Student: The target is an HTH hxlR-type domain-containing protein from a Thermoprotei archaeon: MLRMGRNHIAVLIKLALKGEMLFTEIRRLTQGPYHYTEGILLDLKQWGLIEERRSGRKRVFKLTEKGKEIASFYLRFASQT

The starting binder is a nanobody: QVQLVESGGGPVEAGGSLRLSCAASGRTDNIAVMAWFRQAPGKEREFLSVLRLATNFISIADSVKGRFTMSRDPAKITVYLQMNGLKPEDTAVYYCAAINYDPDDDSQILNLQWDWGQGTQVTVSS

Here is the predicted structure of the unmutated complex.
Amino acid sequence: MLRMGRNHIAVLIKLALKGEMLFTEIRRLTQGPYHYTEGILLDLKQWGLIEERRSGRKRVFKLTEKGKEIASFYLRFASQT
Amino acid sequence: QVQLVESGGGPVEAGGSLRLSCAASGRTDNIAVMAWFRQAPGKEREFLSVLRLATNFISIADSVKGRFTMSRDPAKITVYLQMNGLKPEDTAVYYCAAINYDPDDDSQILNLQWDWGQGTQVTVSS
């Protein structure tokens, strides 16, 4: 159903662990150009998993309640081997 | 590394209650997640609950929802599992687990690993 790639999952996990992230911090995580990172964030917003707010000139992202549930799913299967 | 010490296990009659504790020590400054798992003989390890320390978000597995609850001590890195309405099928070794995550190093974000406690035995008699 969801077409989540590795960077979508990484962003969800990092937001779950950190709480909130700036766009610049997310870009460091995705290690890609601006529009690539923006595409990842747009996907996550469209799926209802993250939300964005402005803090001055900074873009701040956090998980929605649905996003927290999805992130918990991925965390429960972290490195069980 | 992190040391996790579980306590509170033991024998209990069906329908009874137990409260498990897990105290973290050692390198606890970057603990991001703490969780409870269990493993019954001959079965795979089963996830029970998780707490994310930055947000205090708790998630409980559907199989034990309504009977088990997870909480933490706000003053220290200690988590609890309250187990009510215990059944013989709850007999297992219960493990505390933690994820350390350095917020300044994302190289392992998709390869996070649980550090495990030694476990505490819970035996539910009918």

Where do they meet?

Tutor: On a mostly helical surface, including target stretches R6 to G19 and E65 to T81, plus L29. The binder's CDR2 sits against target A16, K18, K68, S72 and L75, and framework F47 meets target R76. CDR3 reaches from target R6, A10 and K14 across to A78 and S79. Numbering is sequential along each chain, with no antibody scheme. All structures and outcomes here are computed predictions of the interface, not measurements.

Student: My budget only covers improvements. Does a candidate with Y101->W, L110->Y and Q113->D qualify?

Tutor: It doesn't; predicted binding goes down. In the starting CDR3, Y101 hydrogen-bonds to target K14, L110 lies against target R6, I9 and A10, and Q113 touches target S79. The candidate has no reliable pose, so no single substitution can be blamed.

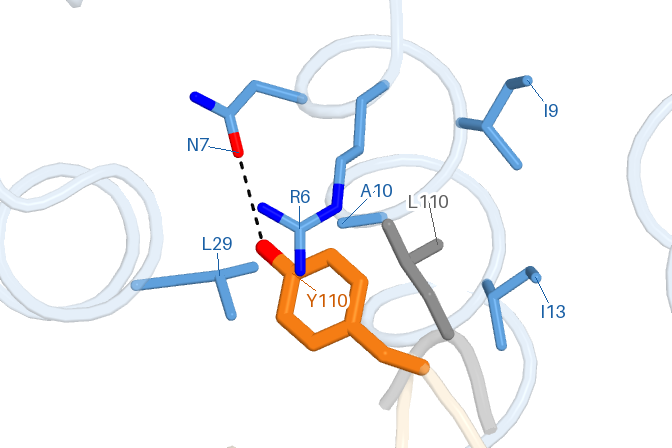
Binder L110->Y near target R6, I9 and A10, with the old side chain gray, the new one orange and target residues blue. The close-ups each come from a single predicted structure, whose polar contacts are dashed; the text goes by what most predictions agree on, which may be fewer bonds.

Student: Do I109->E, L110->Y and W114->Q impair binding?

Tutor: Yes, predicted binding falls far below the baseline, the best design so far. Binder I109 rests on target A10, I13 and K14, while W114 hydrogen-bonds to the target's A78 backbone. A charge on that largely nonpolar patch may be costly, but the new contacts are uncertain.

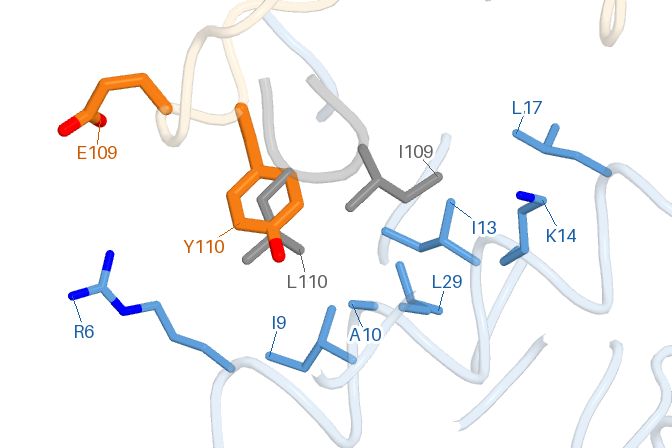
Binder L110->Y and I109->E, laid onto the earlier pose, near target A10, I13 and K14.

Student: Before I put I109->Q alone on the order sheet, does it hurt?

Tutor: Yes, predicted binding suffers greatly. Although the candidate cannot be placed confidently, I infer that a polar amide is a poor replacement for isoleucine's hydrocarbon against target A10 and I13.

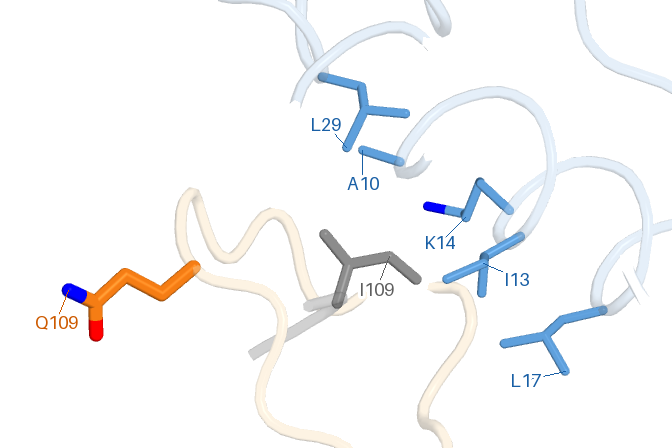
Binder I109->Q, laid onto the earlier pose, near target A10, I13 and K14.

Student: Do R52->K, Y101->N and L112->I help or hurt?

Tutor: They hurt badly in the prediction. Binder R52, in CDR2, touches target A16 and L75 and hydrogen-bonds to S72 and the K68 backbone. Lysine offers fewer hydrogen-bonding options, asparagine lacks Y101's ring, and isoleucine reshapes a CDR3 residue that only grazes the target. Without a dependable pose, the cause stays open.

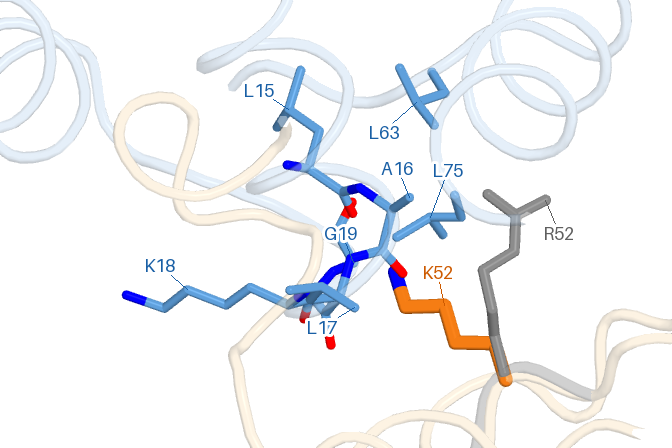
Binder R52->K, laid onto the earlier pose, near target A16, L17 and L75.

Student: Assuming W114->V were built, would it beat the baseline?

Tutor: Probably not; it is predicted to fall short. The fate of the hydrogen bond to target A78 is unclear, as the new pose is unresolved. Valine may be too small to cover this end of the target helix as tryptophan does.

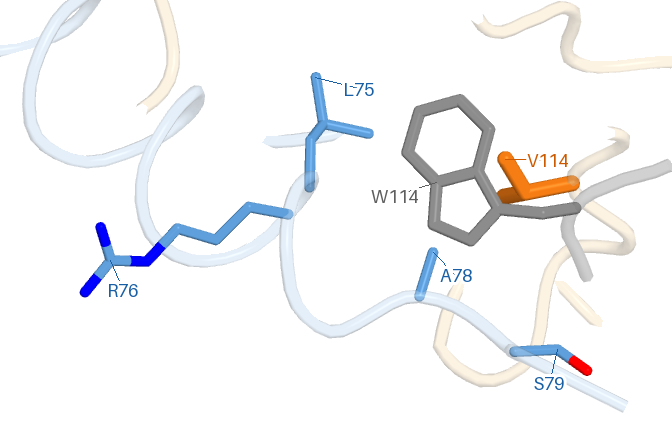
Binder W114->V near target L75, A78 and S79.

Student: Does V33->L with F57->Y and D106->N earn a place in my budget?

Tutor: It doesn't; computed binding drops. Binder V33, in CDR1, brushes target L17 and L75, F57 leans on target K68, and D106 forms a salt bridge with target K14. Asparagine removes that bridge's negative charge, but the two larger side chains could also matter, and no trustworthy pose separates them.

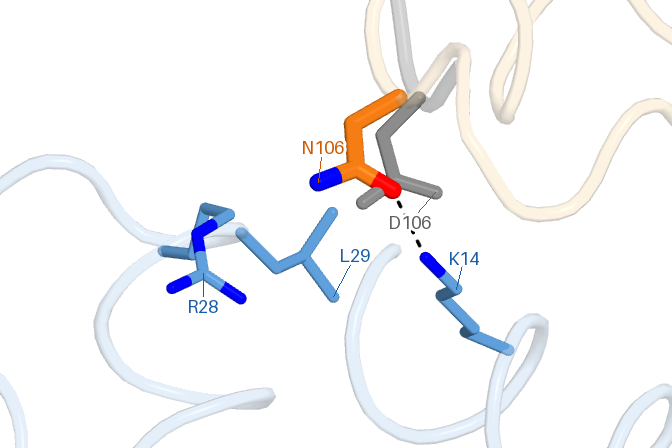
Binder D106->N near target K14, R28 and L29.

Student: Do P103->E and L112->H impair binding?

Tutor: Yes, severely, by prediction. The backbone of binder P103 hydrogen-bonds to target K14, and L112 skims target I13, L17 and L75. Losing proline may loosen CDR3, and histidine may suit those greasy neighbours poorly, though the candidate's placement is uncertain.

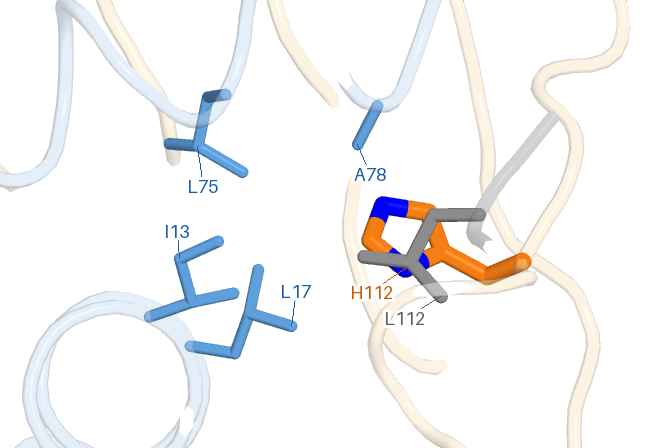
Binder L112->H near target I13, L17, L75 and A78.

Student: Before I order I99->F, does it hurt binding?

Tutor: Yes, modelled binding suffers heavily. Binder I99, in CDR3, only just reaches target L75 and A78. No clear pose emerges, but perhaps a rigid ring doesn't fit there: light contact need not mean spare room.

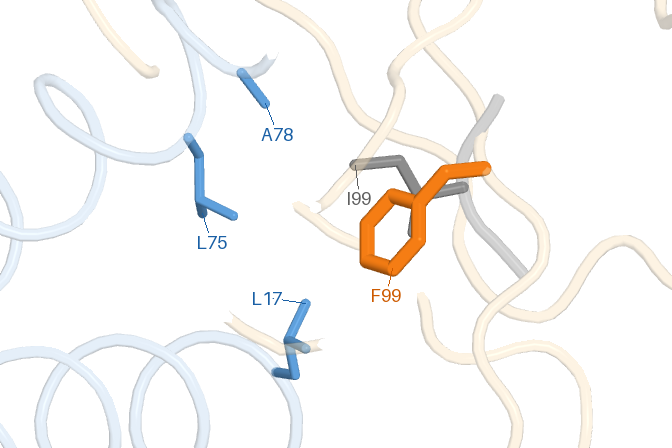
Binder I99->F near target L17, L75 and A78.

Student: Do R52->F, S59->N and L112->G help or hurt?

Tutor: They help greatly in the prediction, and this becomes the baseline. Binder F52 gives up arginine's hydrogen bonds and lies against target A16, L17 and L75, suggesting that this patch suits a nonpolar side chain. N59 settles against target S72, and G112 makes a backbone-to-backbone hydrogen bond with target S79. Binder V33 and I99 close onto target L75, and T55 bonds to the target's A16 backbone, while Y101 lets go of target K14. The credit belongs to the combination.

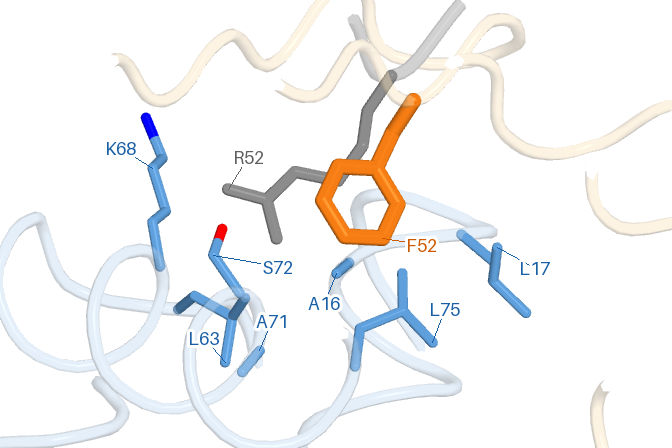
Binder R52->F near target A16, L17, S72 and L75.

Student: If L110->Y with W114->A were built, would it beat that baseline?

Tutor: Probably not; it is expected to bind less well. Binder Y110 keeps target A10 but loses R6 and I9. A114 touches target F77 in place of A78, and the backbone bonds from binder positions 112 and 114 to target S79 disappear. The tryptophan may help hold that stretch in place.

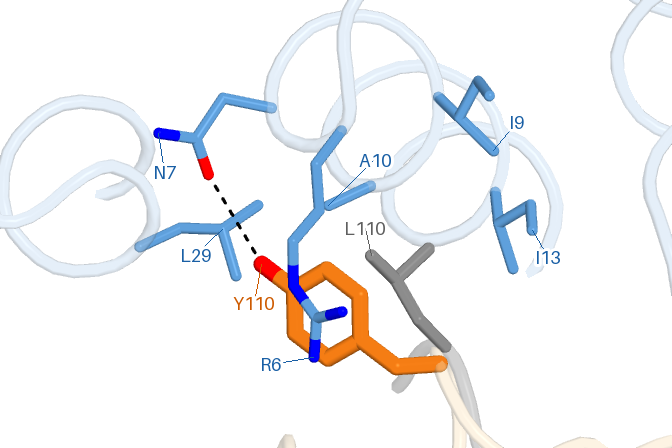
Binder L110->Y near target R6, I9 and A10.

Student: Does G112->L qualify for my budget?

Tutor: It qualifies; predicted binding goes up, so the restored leucine is carried forward. Its backbone bond to target S79 persists. Binder A32 gains target L17, and F52 trades L17 for target K68 and A71, while the recent V33 and T55 contacts fade. Leucine may steady the loop better than flexible glycine.

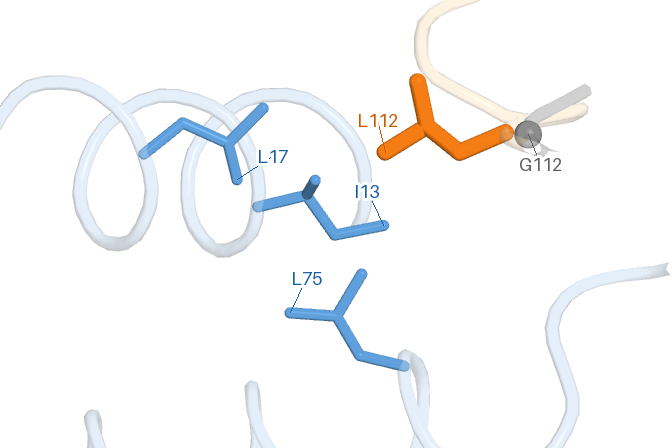
Binder G112->L near target I13, L17 and L75.

Student: Do F52->Y and L112->P impair binding?

Tutor: Yes, predicted binding is impaired. Binder Y52 gains a hydrogen bond to target S72 but loses K68 and A71. P112 touches target L75 and A78, but the backbone bond to S79 goes, as do binder W114's bonds to target L75 and S79. Proline's constrained backbone and missing amide hydrogen could explain that.

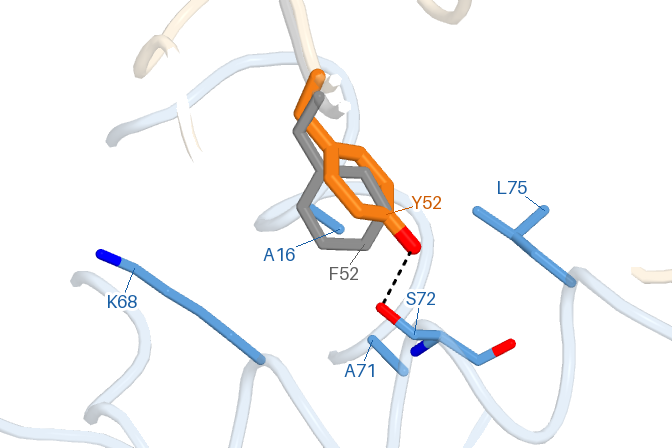
Binder F52->Y near target A16, K68, S72 and L75.

Student: Before N59->S and N100->S go on the order sheet, do they hurt?

Tutor: No, they actually help in the prediction, and both join the baseline. Binder position 59, serine again, swaps a hydrogen bond to target R76 for one to E69. Position 100 in CDR3 has no lasting target contact before or after, so any effect from it is presumably indirect. Either substitution could be responsible.

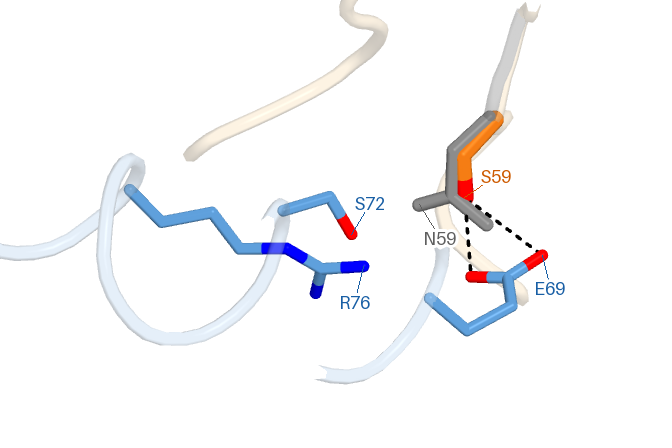
Binder N59->S near target E69, S72 and R76.

Student: Does L110->Q help or hurt?

Tutor: Neither; predicted binding is about level, and the baseline keeps leucine. Glutamine only grazes target R6 and A10, where leucine sits against both and I9. That packing apparently contributes little.

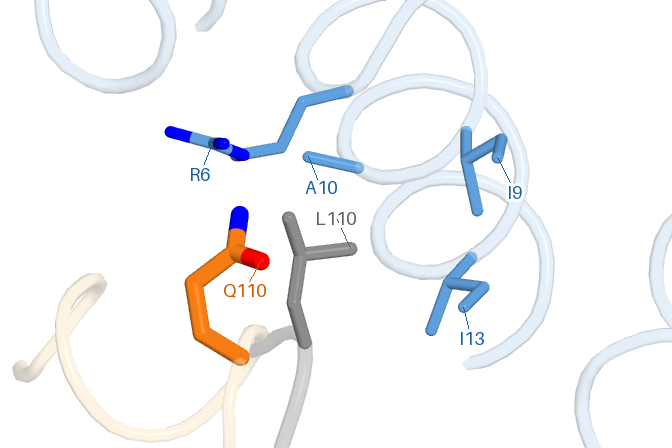
Binder L110->Q near target R6, I9 and A10.

Student: Would a candidate built with A54->P, L110->H and L112->P beat the baseline?

Tutor: Probably not; its modelled binding falls short. Binder position 54 shifts from target K18 to L17, and H110 loses target I9 while hydrogen-bonding to N7. P112 again forfeits the backbone bond to target S79, and binder F52 loses target K68 and A71. These recurring losses cast suspicion on P112, though it isn't tested alone.

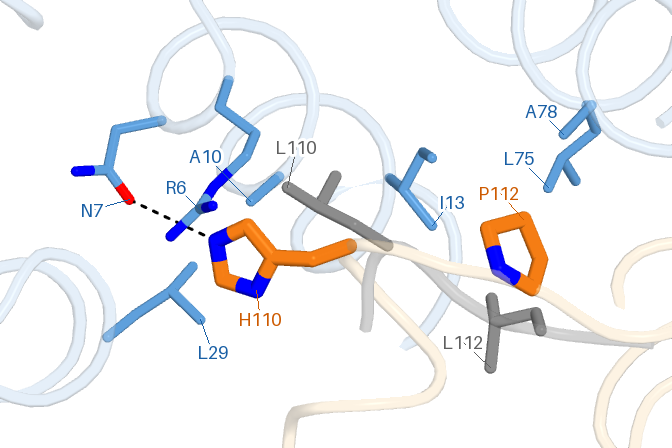
Binder L110->H and L112->P near target R6, N7, A10, L75 and A78.

Student: Is F57->P an improvement worth my budget?

Tutor: It isn't; predicted binding drops sharply. Binder F57 spans target K68 and E69, whereas proline reaches only K68, and binder F52 loses target K68 and A71. The ring probably covers the hydrocarbon stems of those charged residues, and proline may also distort CDR2.

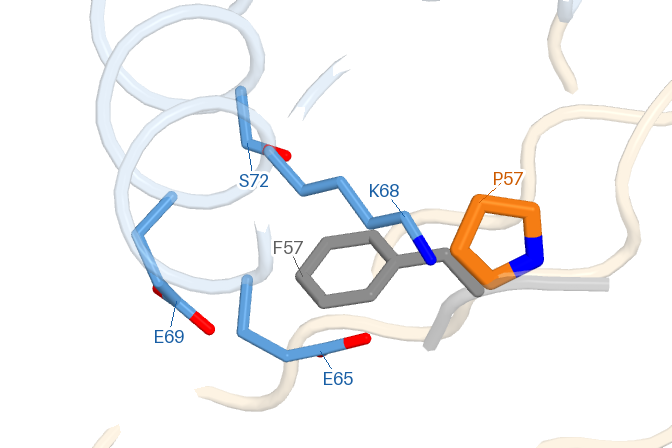
Binder F57->P near target E65, K68 and E69.

Student: Do F52->L and I109->P impair binding?

Tutor: No, predicted binding is left about intact, and the baseline stays. Binder L52 retains only target A16, while P109 keeps target A10 and I13 but loses K14. Binder D106 switches its salt bridge from target K14 to R28, and the D105 backbone bonds to target K14. Both replacements are nonpolar, and the new contacts may offset the lost ones.

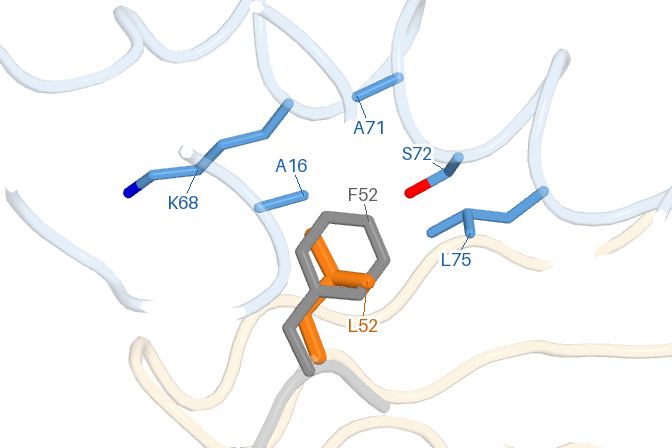
Binder F52->L near target A16, K68, A71 and L75.

Student: Before I order I109->L with W114->K, does the pair hurt?

Tutor: Yes, predicted binding suffers greatly. Binder L109 leaves target A10 and I13, touching K14 and L29. K114 still bonds to target S79, but loses tryptophan's backbone pairing there and its hold on L75 and A78. Losing cover on either nonpolar patch could explain the drop.

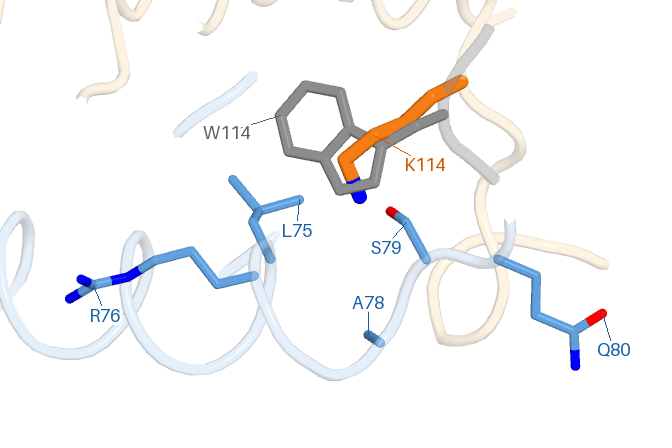
Binder W114->K near target L75, A78 and S79.

Student: Which design comes out best overall?

Tutor: The current baseline, predicted to bind far better than the start, with a confidently modelled interface. Since positions 59 and 112 revert, it differs only by R52->F and N100->S: QVQLVESGGGPVEAGGSLRLSCAASGRTDNIAVMAWFRQAPGKEREFLSVLFLATNFISIADSVKGRFTMSRDPAKITVYLQMNGLKPEDTAVYYCAAISYDPDDDSQILNLQWDWGQGTQVTVSS

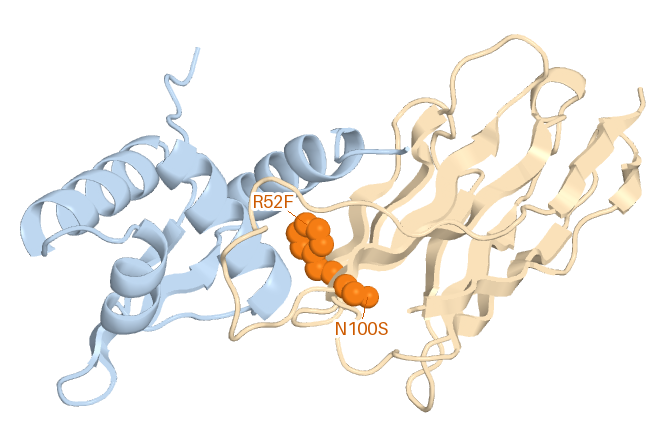
The final complex, with the target pale blue, the binder pale orange and the side chains from R52->F and N100->S as orange spheres.

Student: So what does this target want from a binder?

Tutor: The predictions favor nonpolar cover on its helices. In the binder's CDR2, that means phenylalanine at 52 against target A16, A71 and L75, and F57 across target K68 and E69. In CDR3, they favor I109 on target A10 and I13, and W114 on target L75 and A78, with the L112 and W114 backbones bonded to target S79. Binder L52 and P109 are tolerated together, as is Q110 alone. The best design also keeps binder D106 paired with target K14 and binder S59 with target E69, though neither is tested separately.

They argue against a polar residue at binder position 109, a bulky ring at 99, proline at 57 and a smaller side chain at 114. At 112, leucine is favored over glycine, and proline is probably best avoided.